The target is a GGDEF domain-containing protein from Klebsiella pneumoniae.

Target sequence: LMTDESLRKAKKKKNTFCVLIIDLDNFKPINDNFGHSEGNEVLCNFADMLEDLSSSKSVVARLGGDEFGVLLPESTYKEAEEFLHKLRAGITSYNLNSQKKYNIDFSAGIIEYDEKIHTECSAIMQDADERMYEIKKGKR

Starting nanobody, numbered sequentially along the chain: QVQLVESGGGLVQPGRSLRLSCAASGYNFSYLTMAWYRQAPGKQRELVASILAPSYIDYADSVKGRFTISRDNGKNTVYLQMNSLKPEDTAVYYCNVGKNRYWGQGTQVTVSS

Here is the predicted structure of the unmutated complex.
Amino acid sequence: LMTDESLRKAKKKKNTFCVLIIDLDNFKPINDNFGHSEGNEVLCNFADMLEDLSSSKSVVARLGGDEFGVLLPESTYKEAEEFLHKLRAGITSYNLNSQKKYNIDFSAGIIEYDEKIHTECSAIMQDADERMYEIKKGKR
Amino acid sequence: QVQLVESGGGLVQPGRSLRLSCAASGYNFSYLTMAWYRQAPGKQRELVASILAPSYIDYADSVKGRFTISRDNGKNTVYLQMNSLKPEDTAVYYCNVGKNRYWGQGTQVTVSS
Repeated sequence: LMTDESLRKAKKKKNTFCVLIIDLDNFKPINDNFGHSEGNEVLCNFADMLEDLSSSKSVVARLGGDEFGVLLPESTYKEAEEFLHKLRAGITSYNLNSQKKYNIDFSAGIIEYDEKIHTECSAIMQDADERMYEIKKGKR
Repeated sequence: QVQLVESGGGLVQPGRSLRLSCAASGYNFSYLTMAWYRQAPGKQRELVASILAPSYIDYADSVKGRFTISRDNGKNTVYLQMNSLKPEDTAVYYCNVGKNRYWGQGTQVTVSS
């Protein structure tokens, strides 16, 4: 669970870390066109992919219907970008090999911890959400 | 139900080659990292090679240049081509999918004169 406690542990170590907020693009149409069971399969597969890419020190959490969070302790912004590049590679492989009538994509925001700005857990999460919103808006 | 079945192990002389295969069933694993691990008697299990995609392949230093990992997502299968085998490559080789989630039963590779 990505909670205040997880974030406090990362902050206490005085290490940089990153938080990723990740949202599946166009997830509602998958449920609408192919059913709730298909949508759940997509969510489980995506969670498996996030966990596959994560270290034992990382925290992967489902934040809502089609939103996920990843805490990458002891990570730089560049390392968070590499995580997203790998996630993109996995999604590309999934889409090429799934034989489904839909493709999966995601939008993500990256926040590198800055103690001068992120005085509380909520500030980190809000910053990540805002960046994700701008990326997703740009894809329209 | 997920099953991983390794094959291709055996006894070979140093300098020879073997090709390991691991067929996965139960789910399509094309979006997850597939890997080979090995465990020699009395040793910890260690990563040999992993592949997420052609641009995301890792090898243990001890096998770089000799071993090649590949995958065929259409067959849900991962391969390990092992060339120039050495006695220190002797181990049980395990197929792995999703990092620590799914493991095969292992196949023995023995390299000796």

Every structure and outcome below comes from prediction, and none was measured.

## Mutant 1: S30->R and R101->Q

The S30->R, R101->Q mutant was predicted to bind far less avidly than the starting design. In CDR1, S30 had touched target N97 and made a backbone hydrogen bond to target S93, while R101 in CDR3 had formed a salt bridge with target D48. The mutant could not be placed reliably. Glutamine cannot keep that charge pair, but either mutation could have been responsible.

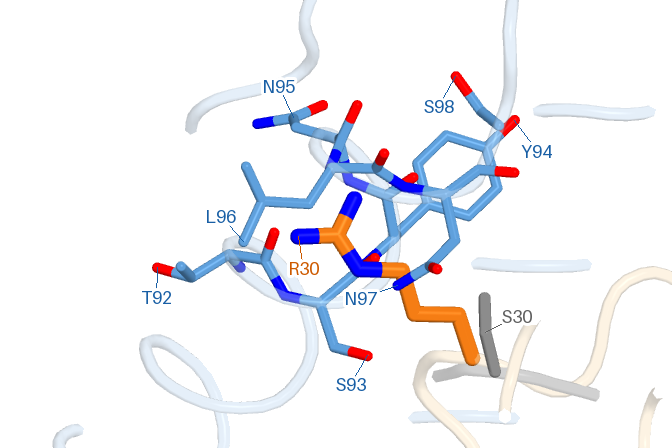
S30->R overlaid on the earlier pose near target S93 and N97, with the old side chain gray, the new one orange and target residues blue. These views use one predicted model apiece and draw its polar contacts as dashes; the text goes by what most predictions agree on, which may be fewer bonds.

## Mutant 2: A53->Y

With A53->Y in place, predicted binding stayed about the same, so the starting design remained the current lead. A53 in CDR2 had only grazed target A89. Tyrosine rested against target S93, and binder K99 gained packing on target D52. The site apparently had room for a ring without rewarding it.

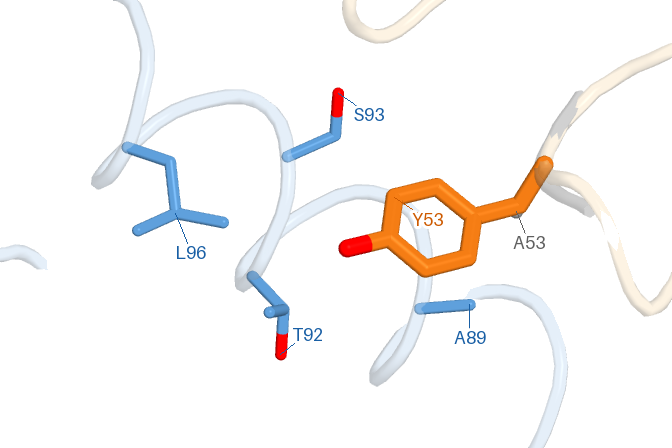
A53->Y beside target A89, T92, S93 and L96.

## Mutant 3: R101->K

R101->K was flagged as a predicted affinity gain and became the current lead. Arginine and lysine both formed a salt bridge with target D48, so the charge pairing survived. The contacts did not explain the preference for lysine.

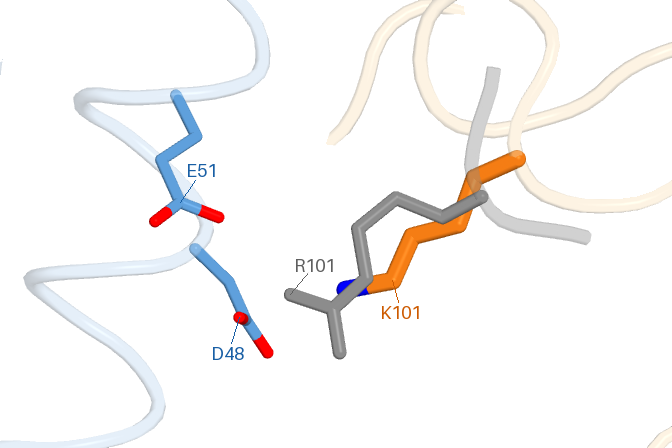
R101->K beside target D48 and E51.

## Mutant 4: N100->P

The N100->P mutant, built from the current lead, was modelled as a far weaker binder. N100 had no stable target contact, yet proline left the nanobody without a credible binding pose. Proline restricts the backbone and removes an amide hydrogen, so it may have distorted CDR3 between the contacting residues K99 and K101.

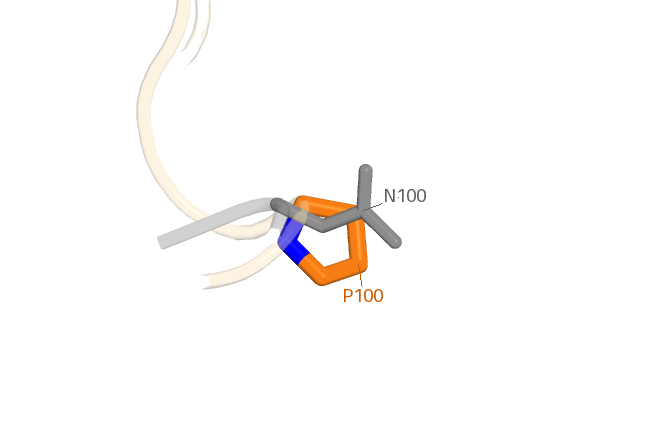
N100->P overlaid on the earlier pose, with no target residue near enough to draw.

## Mutant 5: L52->A and A53->V

L52->A with A53->V yielded a binder expected to grip less firmly than the current lead. Alanine lost the leucine's contact with target K86. Valine settled against target A89, but binder Y56 lost its own contact there. Extra packing by binder Y31 and K99 apparently did not compensate, and the effects of the two CDR2 mutations could not be separated.

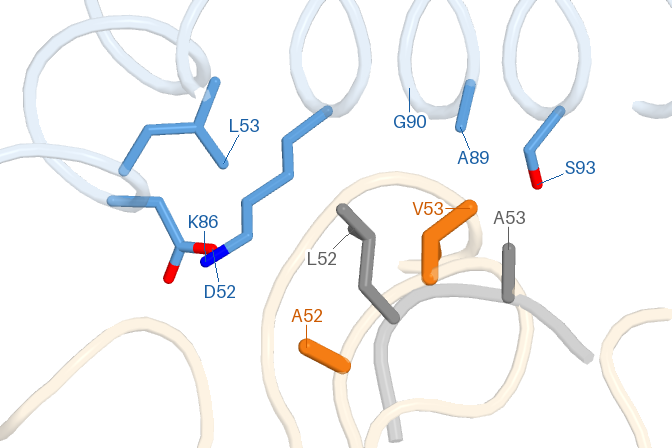
L52->A and A53->V near target K86, A89 and G90.

## Mutant 6: N28->Q and Y56->T

The N28->Q, Y56->T mutant was predicted to bind less avidly than the current lead. N28 in CDR1 had hydrogen-bonded to the backbone of target N97, a residue that glutamine merely brushed. Y56 in CDR2 had covered target H85, K86 and A89, whereas the smaller threonine reached only K86. Either loss could account for the decline.

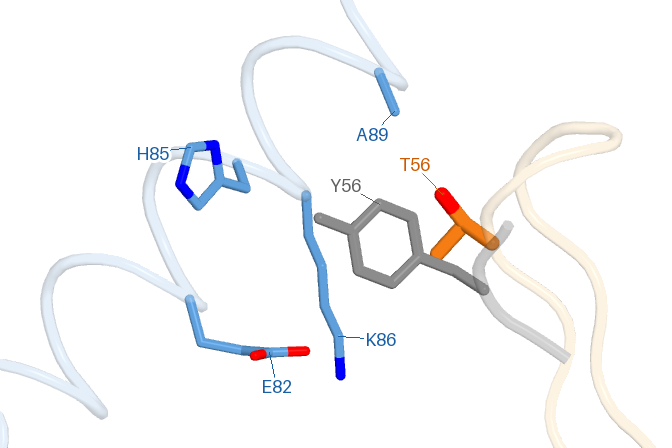
Y56->T beside target E82, H85, K86 and A89.

## Mutant 7: T33->L

With T33->L in place, computed binding was far worse than for the current lead. T33 in CDR1 had hydrogen-bonded to target D52 through both backbone and side chain, and the mutant had no dependable pose. Putting a larger, greasy group where a hydroxyl had met a carboxylate was the likely problem.

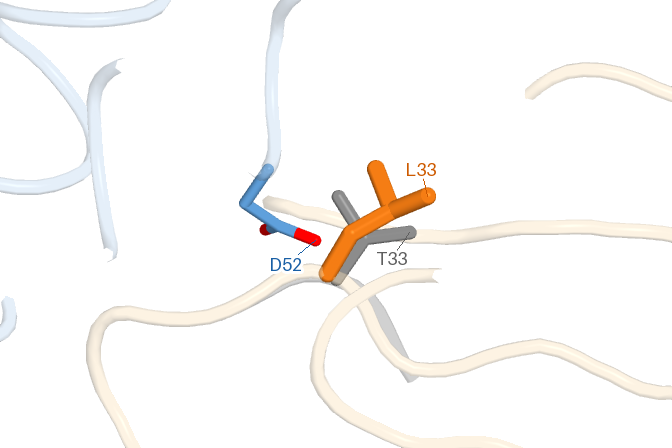
T33->L beside target D52.

## Mutant 8: T33->D

T33->D registered as a large predicted affinity loss against the current lead. Again, no convincing complex emerged. Aspartate is polar, but it replaced a hydrogen bond donor with a negative charge, which probably repelled target D52.

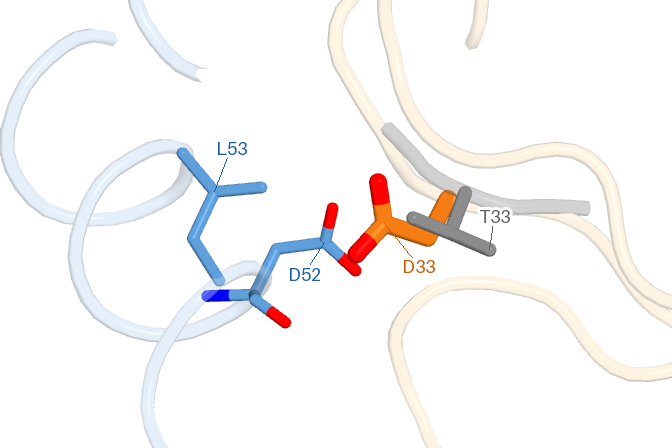
T33->D overlaid on the earlier pose near target D52 and L53.

## Mutant 9: S30->P and L52->Y

Built from the current lead, the S30->P, L52->Y mutant was modelled as a far stronger binder and took its place. Serine had touched target N97, while proline lay against target N45 and M49. Tyrosine kept the leucine's contact with target K86, hydrogen-bonded to its backbone, and reached target L53 and G90.

Other CDR1 contacts shifted too. Binder Y31 traded target N45 for G90 and S93, binder L32 picked up target M49, and binder N28 lost its bond to target N97. This mutant alone could not show which mutation helped.

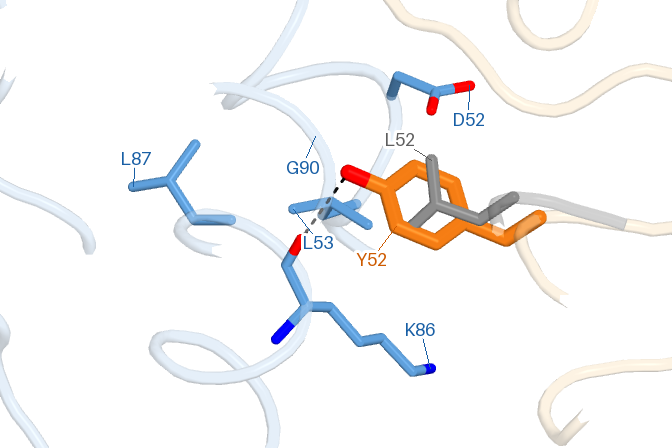
L52->Y among target L53, K86 and G90.

## Mutant 10: T33->N

T33->N gave a binder predicted to hold less firmly than the current lead. Asparagine kept the backbone hydrogen bond to target D52 but lost the side-chain one, and binder Y56 lost its hydrogen bond and packing with target E82. The longer amide may have fitted less neatly than threonine's hydroxyl.

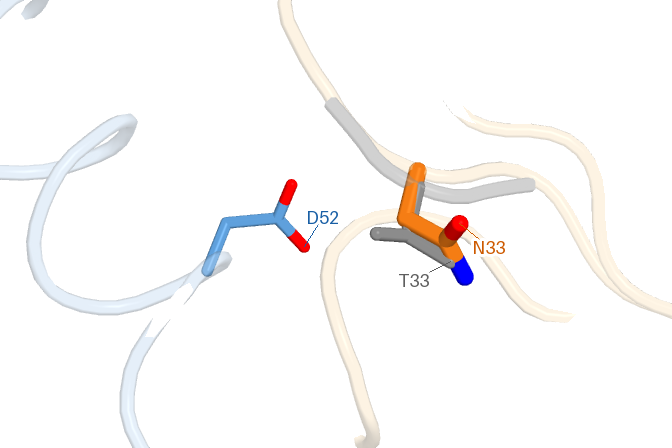
T33->N beside target D52.

## Mutant 11: Y52->L

The Y52->L mutant was expected to bind more avidly than the current lead and replaced it. Restoring leucine gave up the tyrosine's hydrogen bond and wider packing, leaving only target K86. Meanwhile, binder Y27 gained hydrogen bonds to target E41 and N45, and binder P30 left N45 and made a backbone bond to target S93. Binder Y31 released target G90 and S93.

This design differed from mutant 3 only by S30->P, so the proline earned the credit for the gain since then, perhaps by stiffening CDR1 in a useful shape.

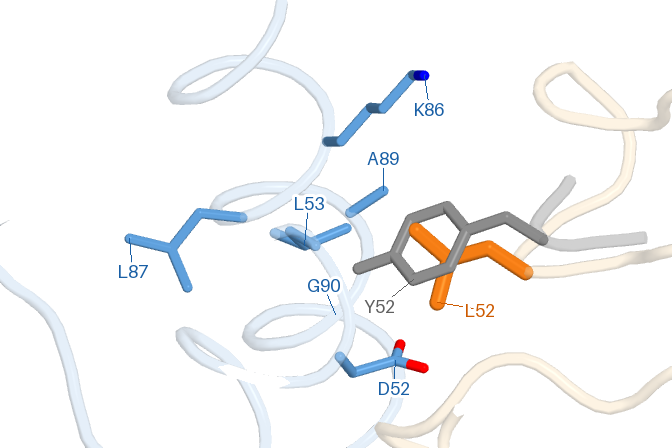
Y52->L among target L53, K86, A89 and G90.

## Mutant 12: L52->H

With L52->H in place, the nanobody was predicted to bind worse than the current lead. Histidine kept target K86, bonded to its backbone and reached target L53. However, binder P30 and framework N73 lost their hydrogen bonds to target S93, and binder K101 lost packing on target D48. As with tyrosine, local gains seemed to cost contacts elsewhere.

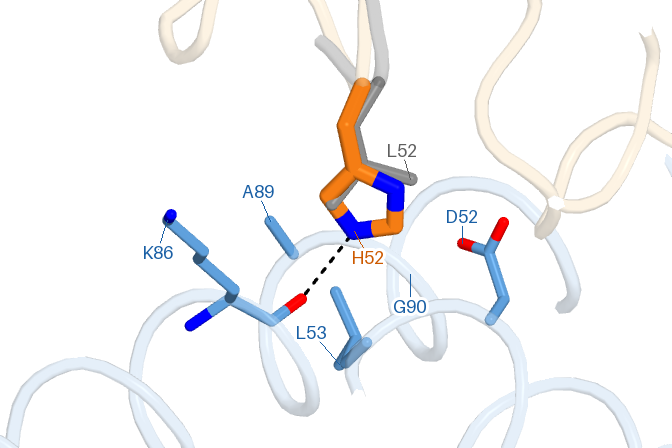
L52->H near target D52, L53 and K86.

## Mutant 13: L32->T

L32->T was flagged for a large loss of predicted affinity relative to the current lead. L32 in CDR1 had lain against target D48 and D52, and the mutant had no trustworthy pose. Threonine may have been too short and polar to cover that turn of helix.

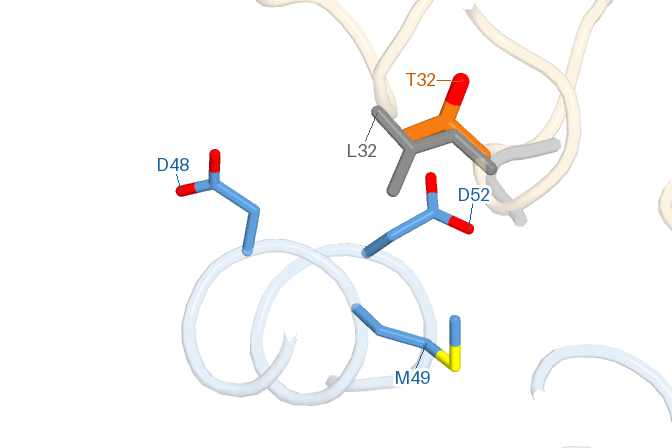
L32->T beside target D48, M49 and D52.

## Mutant 14: T33->N

T33->N, now built on the current lead carrying L52, was again the weaker binder in the model. This time asparagine kept both the backbone and side-chain hydrogen bonds to target D52 and also packed against it. The contacts therefore did not explain the loss, and the missing bond in mutant 10 was probably not the whole story.

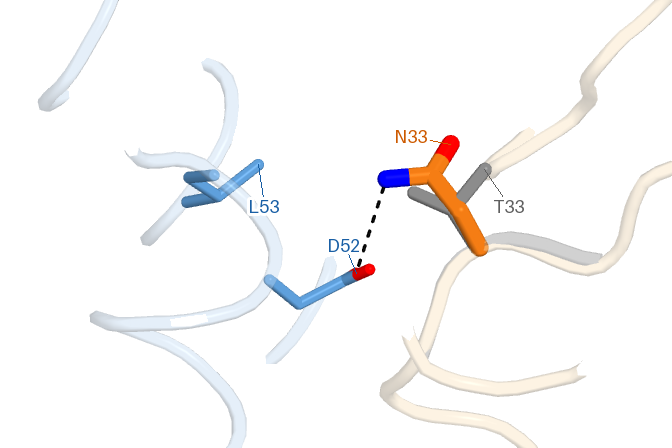
T33->N beside target D52 and L53.

## Mutant 15: P30->Q

P30->Q produced a binder computed to grip far less firmly than the current lead. Proline had rested on target S93 and N97, with a backbone bond to S93, whereas glutamine touched only target Y94. Binder Y27 also lost its bond to target E41, and binder K101 its packing on target D48. That fitted the idea that proline held the loop in shape.

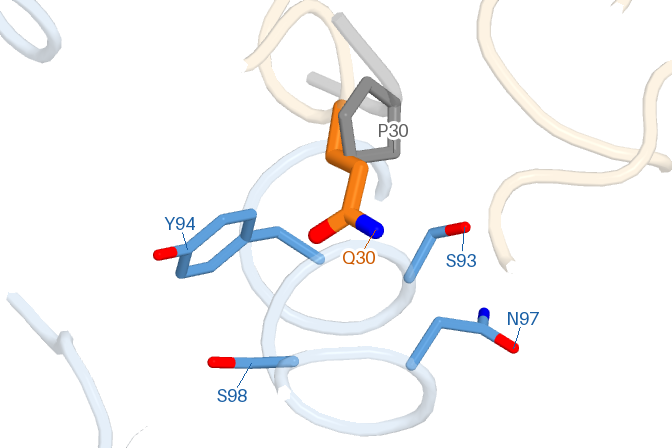
P30->Q near target S93, Y94 and N97.

## Mutant 16: Y56->P

The Y56->P mutant was predicted to bind far less avidly than the current lead. Proline kept none of the ring's packing on target H85, K86 and A89. Hydrogen bonds from binder Y27 to target E41 and from binder N73 to target S93 also disappeared. Both the missing aromatic surface and a constrained CDR2 backbone could have contributed.

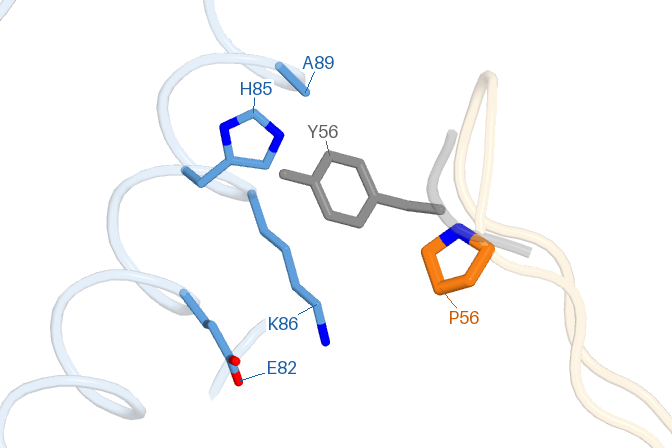
Y56->P beside target E82, H85, K86 and A89.

## Mutant 17: L32->R

With L32->R in place, modelled binding fell far below the current lead, and no reliable pose was found. Arginine might seem a natural partner for target D48 and D52, where leucine had packed. However, binder K101 and T33 already engaged those acids. Together with L32->T, this suggested that the position needed leucine's nonpolar shape.

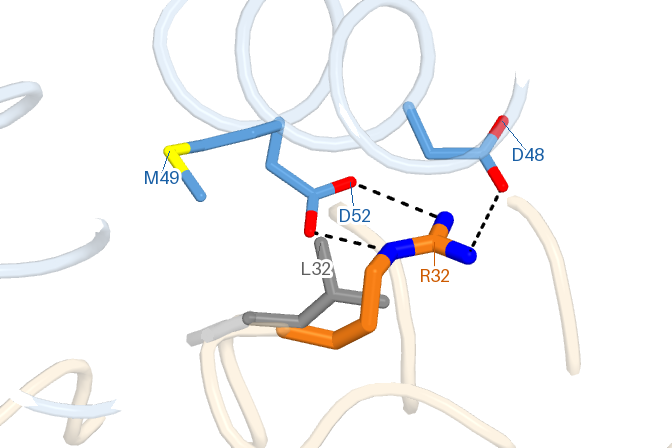
L32->R beside target D48, M49 and D52.

## Mutant 18: Y31->V

Y31->V came out as a large predicted affinity loss against the current lead. In CDR1, valine kept the tyrosine's contacts with target M49 and Y94 but lost its packing and hydrogen bond with target N45. Binder Y27 lost its bonds to target E41 and N45, and binder P30 came off target N97. The tyrosine's reach and hydroxyl may have helped seat the whole loop.

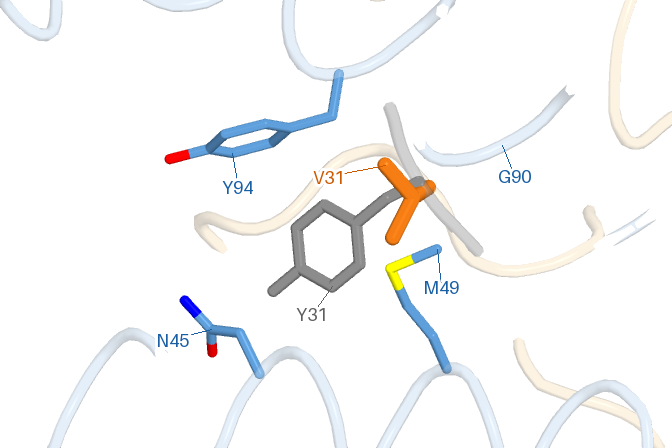
Y31->V among target N45, M49, G90 and Y94.

## The final design and what the target favored

The best design was mutant 11, which carried S30->P and R101->K and was predicted to bind far better than the start.

Final sequence: QVQLVESGGGLVQPGRSLRLSCAASGYNFPYLTMAWYRQAPGKQRELVASILAPSYIDYADSVKGRFTISRDNGKNTVYLQMNSLKPEDTAVYYCNVGKNKYWGQGTQVTVSS

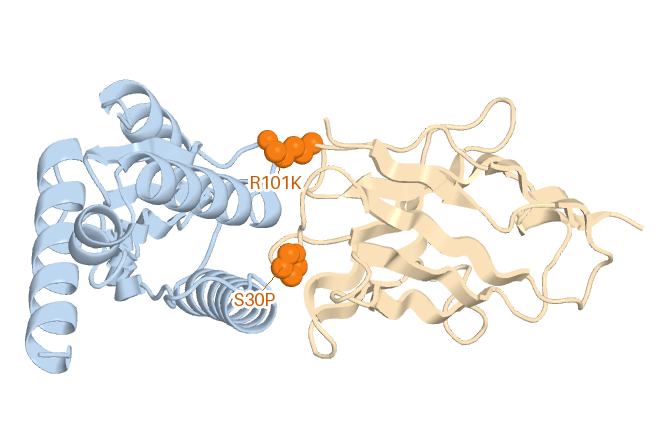
The final complex, with the target pale blue, the binder pale orange and the side chains changed by S30->P and R101->K as orange spheres.

On this mostly helical site, the predictions relied heavily on CDR1. They favored a rigid proline at binder position 30 against target S93 and N97, and a tyrosine at 31 spanning target N45, M49 and Y94. They also favored a nonpolar leucine at 32 over target D48 and D52, and threonine's compact hydroxyl at 33 for target D52. Binder Y27 added hydrogen bonds to target E41 and N45.

Elsewhere, the predictions preferred leucine at binder position 52 against target K86, a broad aromatic at 56 across target H85, K86 and A89, and lysine at 101 opposite target D48. Binder N73 and K99 also supplied hydrogen bonds but, like Y27, were never varied.

The predictions disfavored proline at binder positions 56 and 100, glutamine at 30, and every replacement tried at 31 through 33. They also disfavored rings at binder position 52, which made more local contacts than leucine but gave weaker modelled binding.